# Side-chain swaps in a nanobody against an Entamoeba TLDc protein

The target was a TLDc domain-containing protein from Entamoeba, possibly a single domain of it. Its site combined hydrophobic helix and strand residues with acidic side chains and nearby lysines.

Target sequence: MTEIKKLQELNKFLVQCTGKNRYNVLFDSNEEELNISNLINKIRDKTGLMVVCKYGEIIFGCYNSNMLSEKDQTLYIDKDKKHFVFIFNTTTNKGEKYQKIDYQNQSLIINNTSKSAKSDSNQTHFLECYGAFILESDSNSKRSQIDYSFPGNYDVKKGVSADIFIGQKFFMYDSLTILEWL

Starting nanobody: QVQLVESGGGSVQAGGSLRLSCAASGYISIDAKFGWFRQAPGKEREGVAALRRLFGAPYYADSVKGRFTVSLDNAKNTVYLQMNSLKPEDTALYYCAADSPVRRRGALGENYDYWGQGTQVTVSA

Folding the sequences together gives this model.
């Protein structure tokens, strides 16, 4: 009963955030390894993409309405007025939505880390919600991280730190899911 | 403490359909995973389909893709396996499985905490 309520409240919150009532699951890290070859053809031509990360009792992520562009083997989204970051606490059943202050910048970046696996590959991140968080691939030995500059990049209330995500900078996510909202 | 009870098995001719049900009782977490497995006589048990409760992400063995559909009714706490276009090769004892909130890769792997007793499906030529 309690878990059913969490699912209902999470769905209600995400529907409210996106203004959409249906989605497809394009990728689930519990079923496939997170790397560019498993991901790229599932998301390349889609709009309304949501990256959903679960760590403990927190579900957080980002939404982008625009289609991915590609340059030099980097996939990215910029100038996305409908982009947002969200944080949902399954203990309290409460969620918050944050808009980017300067939407002209890139909001989502996905790098082909297999091509950057040379001596300088440690400088390249796999998936970045610019100014909010970084999610690393399963083939990358680096840990995922929260960008503690988050309150300067998004419409976060004064005095609130990036601890509102998960209370720490570095983490290994429990799961990563990519949704297509319709 | 979690109990799983399968039903809906039976005999059907090739090309037919059956719908299996797996009623779950006890505590099941928001991120639980459910799986369907089958074991034919003289063969090892194999994963058929899986469904993650969070977002309802389904996964299927290649041999059943396009023919079988796994689904979850949260209100009834029941997992279903809709089996269409059945073949004699689908003849097996079908098991429902549920994971605790321990996450793992490979939804079709057999590392599940809870198992049902199985329900027989027989497909005649």
């Amino acid at each position: 009963m309690t878990e059913i309520k969490k699912l209902q409240e999470l769905n209600k919150f995400l529907v409210q955030c996106t203004g959409k009532n249906r989605y497809n699951v394009l990728f689930d890290s519990n079923e496939e390894e997170l790397n560019i070859s498993n991901l790229i053809n599932k998301i390349r031509d889609k709009t309304g993409l949501m990256v959903v990360c679960k760590y403990g009792e927190i579900i957080f992520g980002c939404y982008n309405s625009n289609m991915l562009s590609e340059k030099d083997q980097t996939l990215y989204i910029d100038k996305d007025k409908k982009h947002f970051v969200f944080i949902f606490n399954t203990t309290t059943n409460k969620g918050e939505k944050y808009q980017k202050i300067d939407y002209q910048n890139q909001s989502l970046i996905i790098n082909n880390t297999s091509k950057s696996a040379k001596s300088d590959s440690n400088q390249t991140h796999f998936l970045e919600c610019y100014g909010a968080f970084i999610l690393e691939s399963d083939s990358n030995s680096k840990r995922s991280q929260i960008d503690y500059s988050f309150p300067g990049n998004y419409d976060v209330k004064k005095g609130v730190s990036a601890d509102i995500f998960i209370g720490q900078k570095f983490f290994m996510y429990d799961s990563l899911t990519i949704l297509e909202w319709l | 403490q979690v109990q799983l009870v399968e039903s809906g098995g039976g005999s059907v001719q090739a090309g037919g359909s059956l719908r299996l049900s797996c009623a779950a009782s006890g505590y099941i977490s928001i991120d639980a995973k459910f799986g369907w497995f089958r074991q034919a006589p003289g063969k090892e048990r194999e994963g058929v389909a899986a469904l993650r409760r969070l977002f309802g992400a389904p996964y299927y063995a290649d041999s059943v893709k396009g023919r079988f559909t796994v689904s979850l009714d949260n209100a009834k706490n029941t997992v279903y396996l809709q089996m269409n276009s059945l073949k004699p090769e689908d003849t097996a004892l079908y098991y429902c499985a549920a994971d605790s909130p321990v996450r793992r890769r490979g939804a079709l792997g057999e590392n599940y905490d809870y198992w049902g007793q199985g329900t027989q499906v027989t497909v005649s030529a």

Residues are numbered sequentially along each chain, not by an antibody scheme. Every structure and outcome here came from computation, and none was measured at the bench. Each variant was compared with the parent sequence, meaning the best design up to that point.

## p.Asp31Ser

Asp31, in the binder's CDR1 loop, formed a salt bridge with target Lys54. With serine there, predicted affinity was essentially unchanged, and the parent sequence stayed. Serine hardly reached the lysine, so the bridge seemed dispensable, although a new one between binder Arg52 and target Glu31 may have compensated.

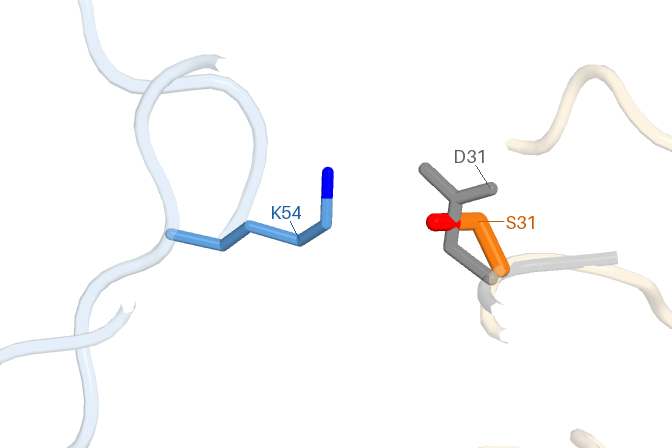
The p.Asp31Ser swap beside target Lys54, with the old side chain gray, the new one orange and target residues blue. These views use one predicted model apiece and draw its polar contacts as dashes; only those that persist from model to model count as bonds in the text.

## p.Arg53Asp

In CDR2, Arg53 rested against target Leu7. The aspartate variant was predicted to bind far worse and could not be placed reliably. Aspartate probably lacked the reach to cover the leucine, and its charge may have repelled nearby target Glu3.

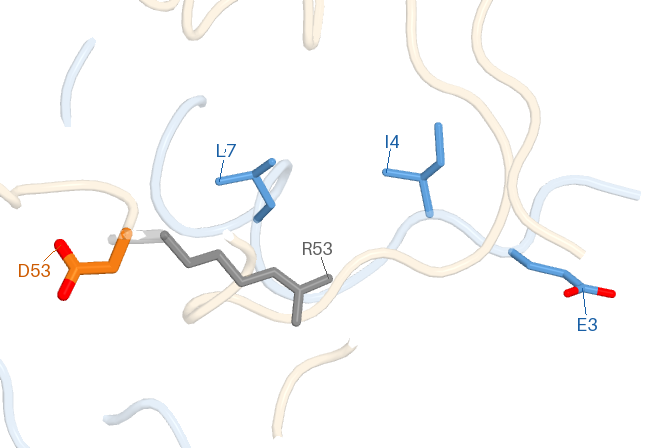
The p.Arg53Asp swap near target Glu3, Ile4 and Leu7.

## p.Arg103Trp

Arg103 of CDR3 lay against target Asp174. Tryptophan was predicted to be harmless, but brought no advantage and was not kept. It touched target Asp174 and Ser175, suggesting that this contact did not require a positive charge.

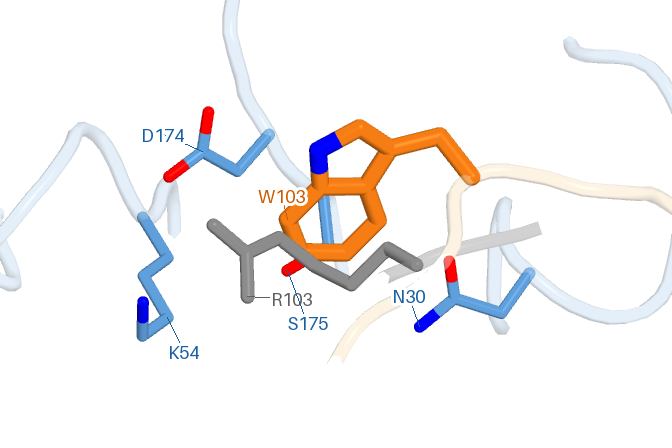
The p.Arg103Trp swap with target Asn30, Lys54, Asp174 and Ser175.

## p.Arg104Ser

The next CDR3 residue, Arg104, only grazed target Asn30. Serine came out level in the prediction and was not adopted. It brushed target Ser29 and Asn30, while binder Arg103 left target Asp174. Apparently little depended on those contacts.

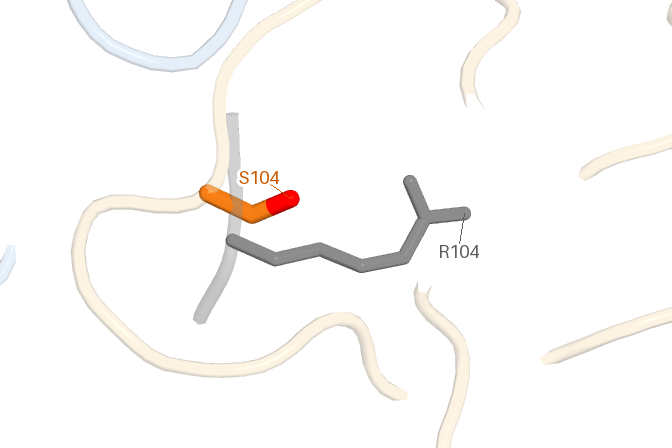
The p.Arg104Ser swap, with no target residue near enough to draw.

## p.Phe55Trp

Phe55 of CDR2 sat among target Leu10, Leu14, Tyr23, Val52, Thr177 and Leu179. Predicted affinity held steady with tryptophan, so phenylalanine stayed. The larger ring kept those neighbors, and the residue added hydrogen bonds to target Thr177 and, through its backbone, Tyr23. This largely hydrophobic pocket seemed to accept either ring.

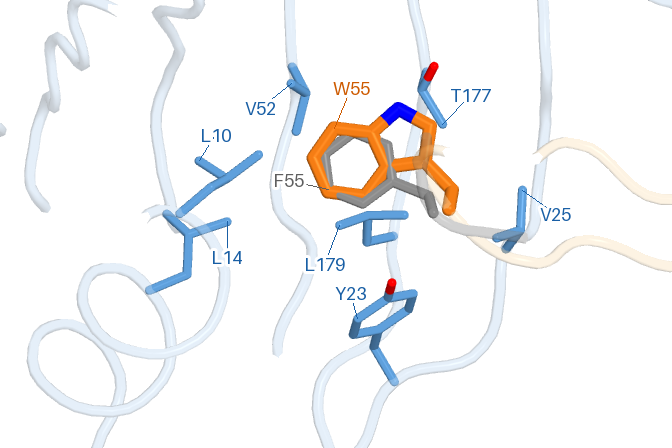
The p.Phe55Trp swap among target Leu10, Leu14, Tyr23, Val52, Thr177 and Leu179.

## p.Ile28Met

Ile28 in CDR1 made only glancing contact with target Glu3. The methionine variant was predicted to bind better and became the parent sequence.

Methionine was just as peripheral, so its own contacts did not explain the gain. Elsewhere, the backbones of binder Phe55 and Ala107 gained hydrogen bonds to target Tyr23 and Glu31, respectively. Binder Val102 met target Asn30, while binder Arg103 left target Asp174. The swap may have changed how the loops settled.

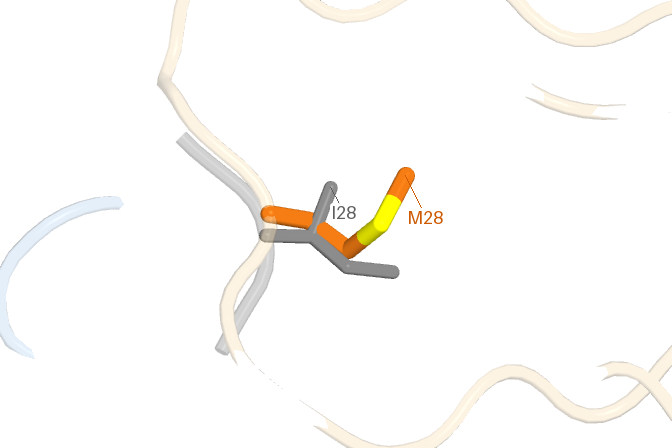
The p.Ile28Met swap, with no target residue within drawing distance.

## p.Asp31Phe

In the new parent sequence, binder Asp31 leaned on target Lys54. Phenylalanine was predicted to be very harmful, and no dependable binding arrangement emerged. Since serine had been tolerated, added bulk or lost polarity seemed a likelier cause than lost charge.

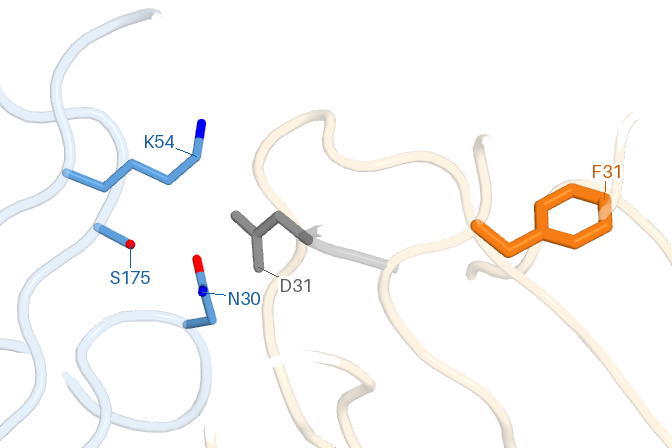
The p.Asp31Phe swap laid onto the earlier pose, near target Asn30, Lys54 and Ser175.

## p.Phe55Tyr

Binder Phe55 contacted target Leu14, Tyr23, Val52, Thr177 and Leu179. Predicted affinity was lower with tyrosine, which lost the contact with target Leu14 and the backbone hydrogen bond to Tyr23. Tryptophan had fitted, so size alone was an unlikely cause. More plausibly, a hydroxyl at the ring's tip was costly to bury among nonpolar groups.

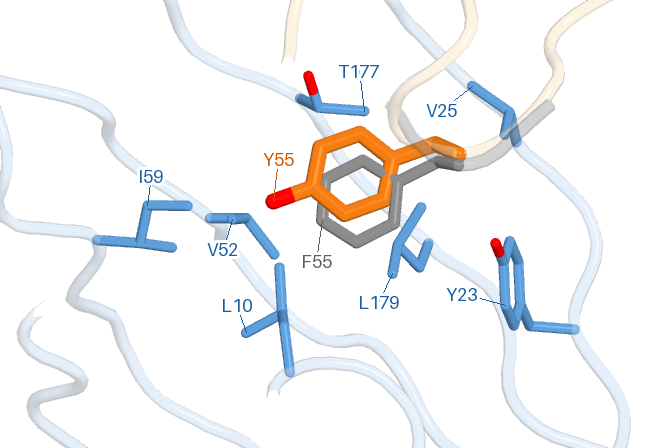
The p.Phe55Tyr swap among target residues including Tyr23, Val52, Thr177 and Leu179.

## p.Tyr59Asp + p.Gly106Ser

Tyr59 of CDR2 lay against target Glu31, and Gly106 of CDR3 shared a backbone hydrogen bond with target Asn30. This variant came out far behind in the prediction.

Binder Asp59 put a negative charge beside the glutamate, and Ser106 lost the backbone bond. Hydrogen bonds from binder Tyr27 and Arg52 also disappeared. Repulsion was a plausible contributor, but neither swap was tested alone.

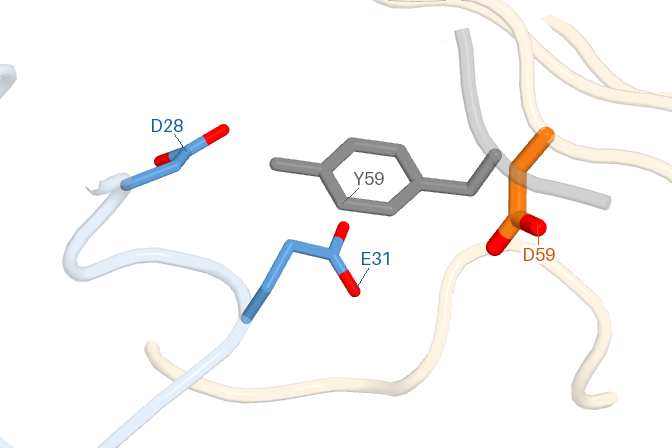
The p.Tyr59Asp swap beside target Asp28 and Glu31.

## p.Asp31Leu

Leucine replaced binder Asp31, which touched target Lys54. The result was expected to be a much weaker binder, and its placement was uncertain. Like phenylalanine, leucine probably brought too much greasy bulk to a polar spot.

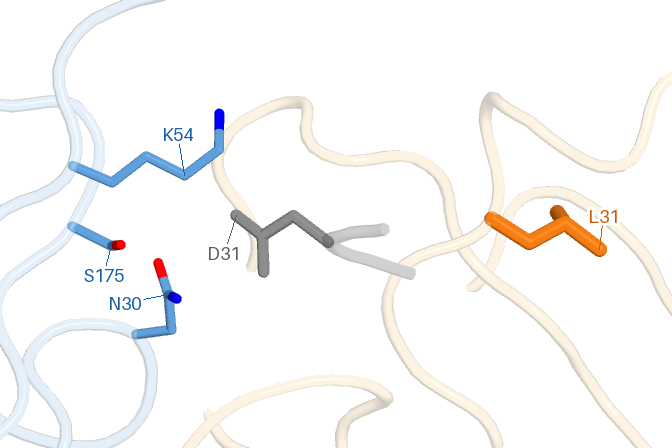
The p.Asp31Leu swap overlaid on the earlier pose, with target Asn30, Lys54 and Ser175.

## p.Phe55Tyr + p.Tyr59Pro

In CDR2, Phe55 occupied the hydrophobic pocket and Tyr59 touched target Glu31. Predicted affinity fell sharply, with no trustworthy pose to inspect. The tyrosine swap alone had cost less, so proline likely added damage, perhaps by removing an aromatic contact or distorting the backbone.

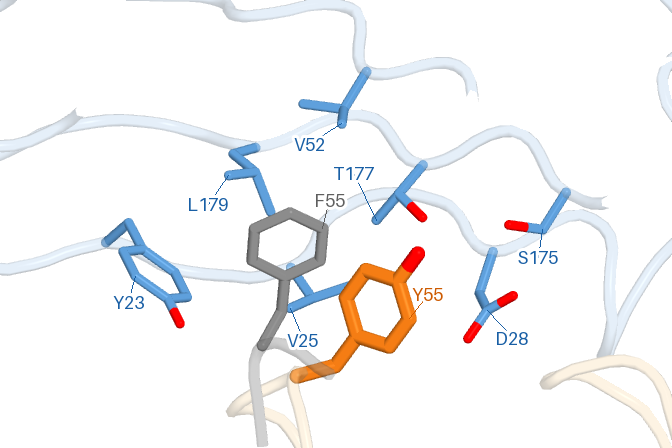
The p.Phe55Tyr swap laid onto the earlier pose, near target Tyr23, Val52, Thr177 and Leu179.

## p.Arg52Leu + p.Gly106Val

Arg52 of CDR2 formed a salt bridge with target Asp28 and hydrogen bonds with target Ser175 and Thr177. Binder Gly106 bonded to the backbone of target Asn30. Together, the swaps were predicted to be very harmful.

Leucine touched target Asp28, Asn30 and Glu31 without replacing arginine's polar bonds, and valine lost the backbone bond. Either loss could have mattered, as leucine cannot pair with an acid and branched valine restricts a loop's shape.

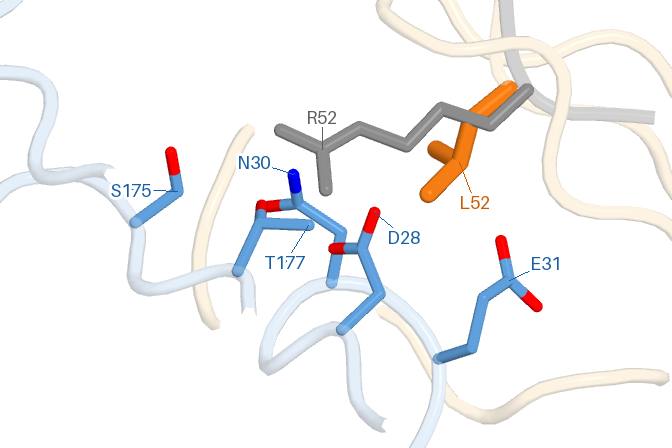
The p.Arg52Leu swap with target Asp28, Asn30, Glu31, Ser175 and Thr177.

## p.Gly106Asn

Here binder Gly106, the backbone partner of target Asn30, changed alone. The variant was predicted to bind about as well as the parent sequence, which was retained. Asparagine preserved the bond, perhaps because it can adopt some backbone shapes typical of glycine.

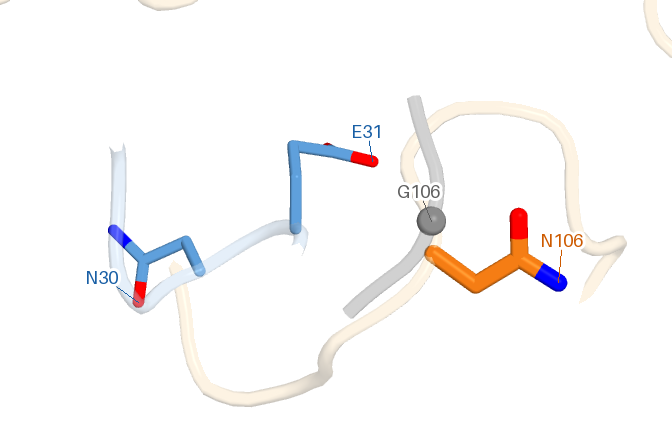
The p.Gly106Asn swap beside target Asn30 and Glu31.

## p.Lys33Val + p.Leu54Met

Lys33 of CDR1 formed a salt bridge with target Glu31, while Leu54 of CDR2 touched target Ile59. The pair came out ahead in the prediction and was carried forward.

Valine made no lasting target contact, and methionine lay against target Leu7 and Leu10. Binder Arg103 gained a salt bridge to target Asp138 and contact with target Tyr173. Better hydrophobic packing or repositioned loops might have outweighed the lost bridge, but neither swap could be credited separately.

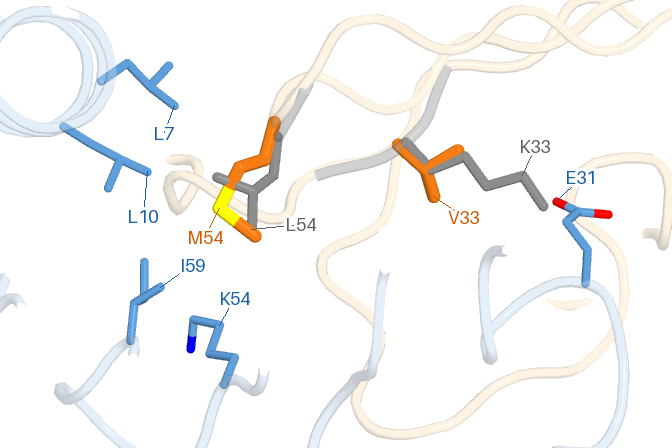
The p.Lys33Val + p.Leu54Met swaps with target Leu7, Leu10, Glu31, Lys54 and Ile59.

## p.Tyr27Phe + p.Asp31Lys

Within CDR1, Tyr27 hydrogen-bonded to target Glu3, and Asp31 paired with target Lys54. The variant was predicted to bind far worse and had no reliable placement. Phenylalanine lacked the bonding hydroxyl, and lysine would have faced another lysine; either could have contributed.

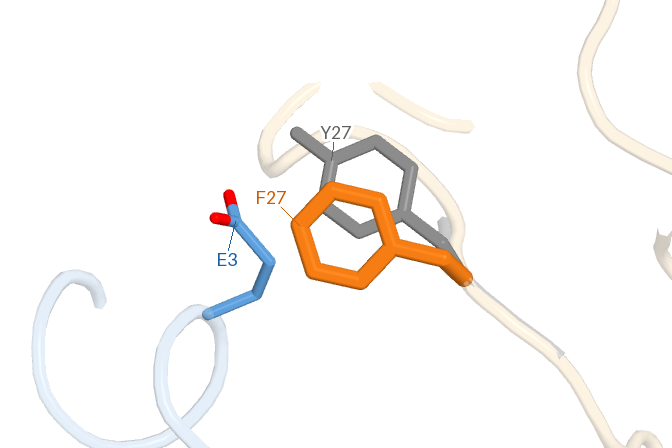
The p.Tyr27Phe swap overlaid on the earlier pose, beside target Glu3.

## p.Ile30Arg + p.Ala107His

Ile30 of CDR1 nestled against target Glu3, Lys6 and Leu7, while the backbone of Ala107 in CDR3 bonded to target Glu31. Predicted affinity was much lower, and the complex was too uncertain to read contacts from. Arginine may have fitted poorly against the helix and its lysine, or histidine may have crowded CDR3.

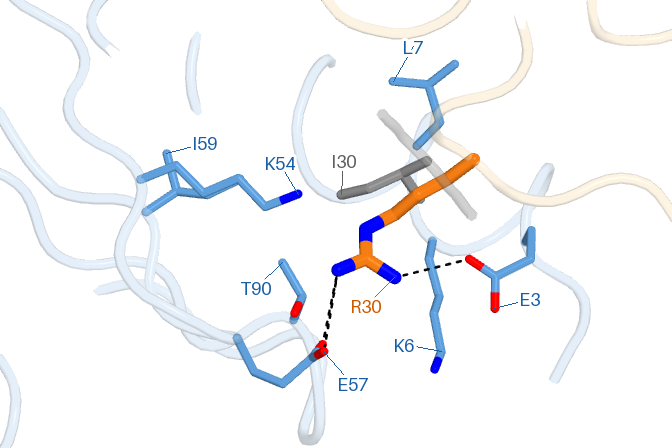
The p.Ile30Arg swap near target residues including Glu3, Lys6, Leu7 and Lys54.

## p.Met54Leu + p.Arg103Lys

Binder Met54 touched target Leu7 and Leu10, and binder Arg103 bridged to target Asp138 while contacting Tyr173 and Asp174. This variant was expected to be a stronger binder and became the parent sequence.

The restored leucine and the new lysine both merely skimmed the target. Binder Arg104 took over the bridge to target Asp138, and binder Phe55 traded target Leu14 for Leu10. These exchanges did not clearly explain the gain or show which swap produced it.

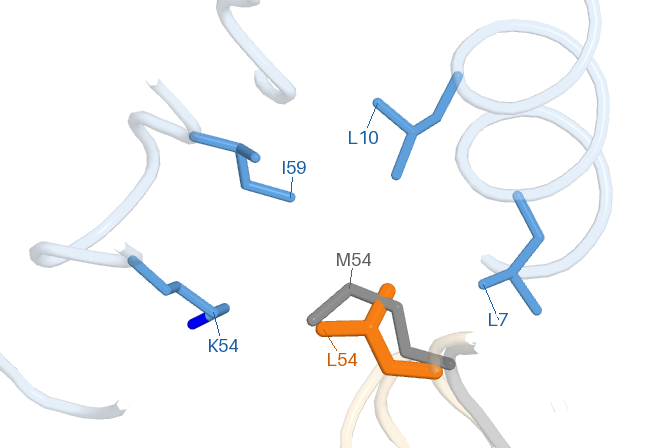
The p.Met54Leu swap with target Leu7, Leu10, Lys54 and Ile59.

## The resulting design

The best design carried p.Ile28Met + p.Lys33Val + p.Arg103Lys. It was predicted to bind far better than the starting nanobody, with a confidently modelled interface.

Final sequence: QVQLVESGGGSVQAGGSLRLSCAASGYMSIDAVFGWFRQAPGKEREGVAALRRLFGAPYYADSVKGRFTVSLDNAKNTVYLQMNSLKPEDTALYYCAADSPVKRRGALGENYDYWGQGTQVTVSA

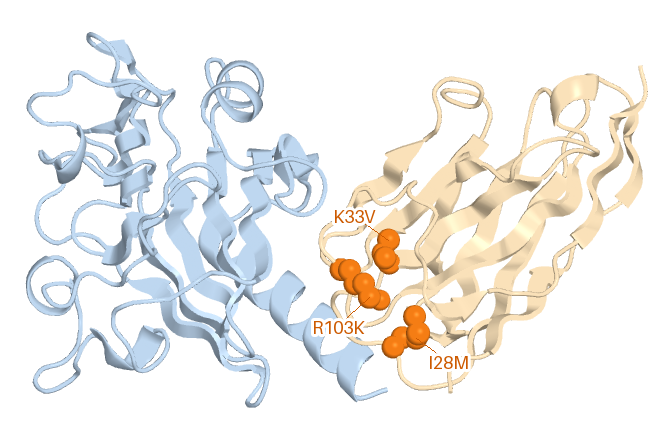
The final complex, with the target pale blue, the binder pale orange and side chains changed from the start as orange spheres.

## What this target wanted

The predictions favored a hydrophobic anchor with polar contacts around it. Binder position 55 suited phenylalanine or tryptophan, in the pocket lined by target Tyr23, Val52 and Leu179. Binder Ile30 and the long Arg53 side chain covered target Leu7. Binder Tyr27, Arg52, Tyr59 and Arg104 met the target's acids, while the CDR3 backbone bonded to target Asn30 and Glu31. Binder position 31 did best when small and polar. Gains came with swaps at the margins, alongside shifted contacts elsewhere.

On the binder, the predictions disfavored tyrosine at 55, bulky hydrophobic residues at 31 and aspartate at 53. Replacing Tyr27, Ile30, Arg52 or Tyr59 also looked risky, although that evidence came only from paired swaps.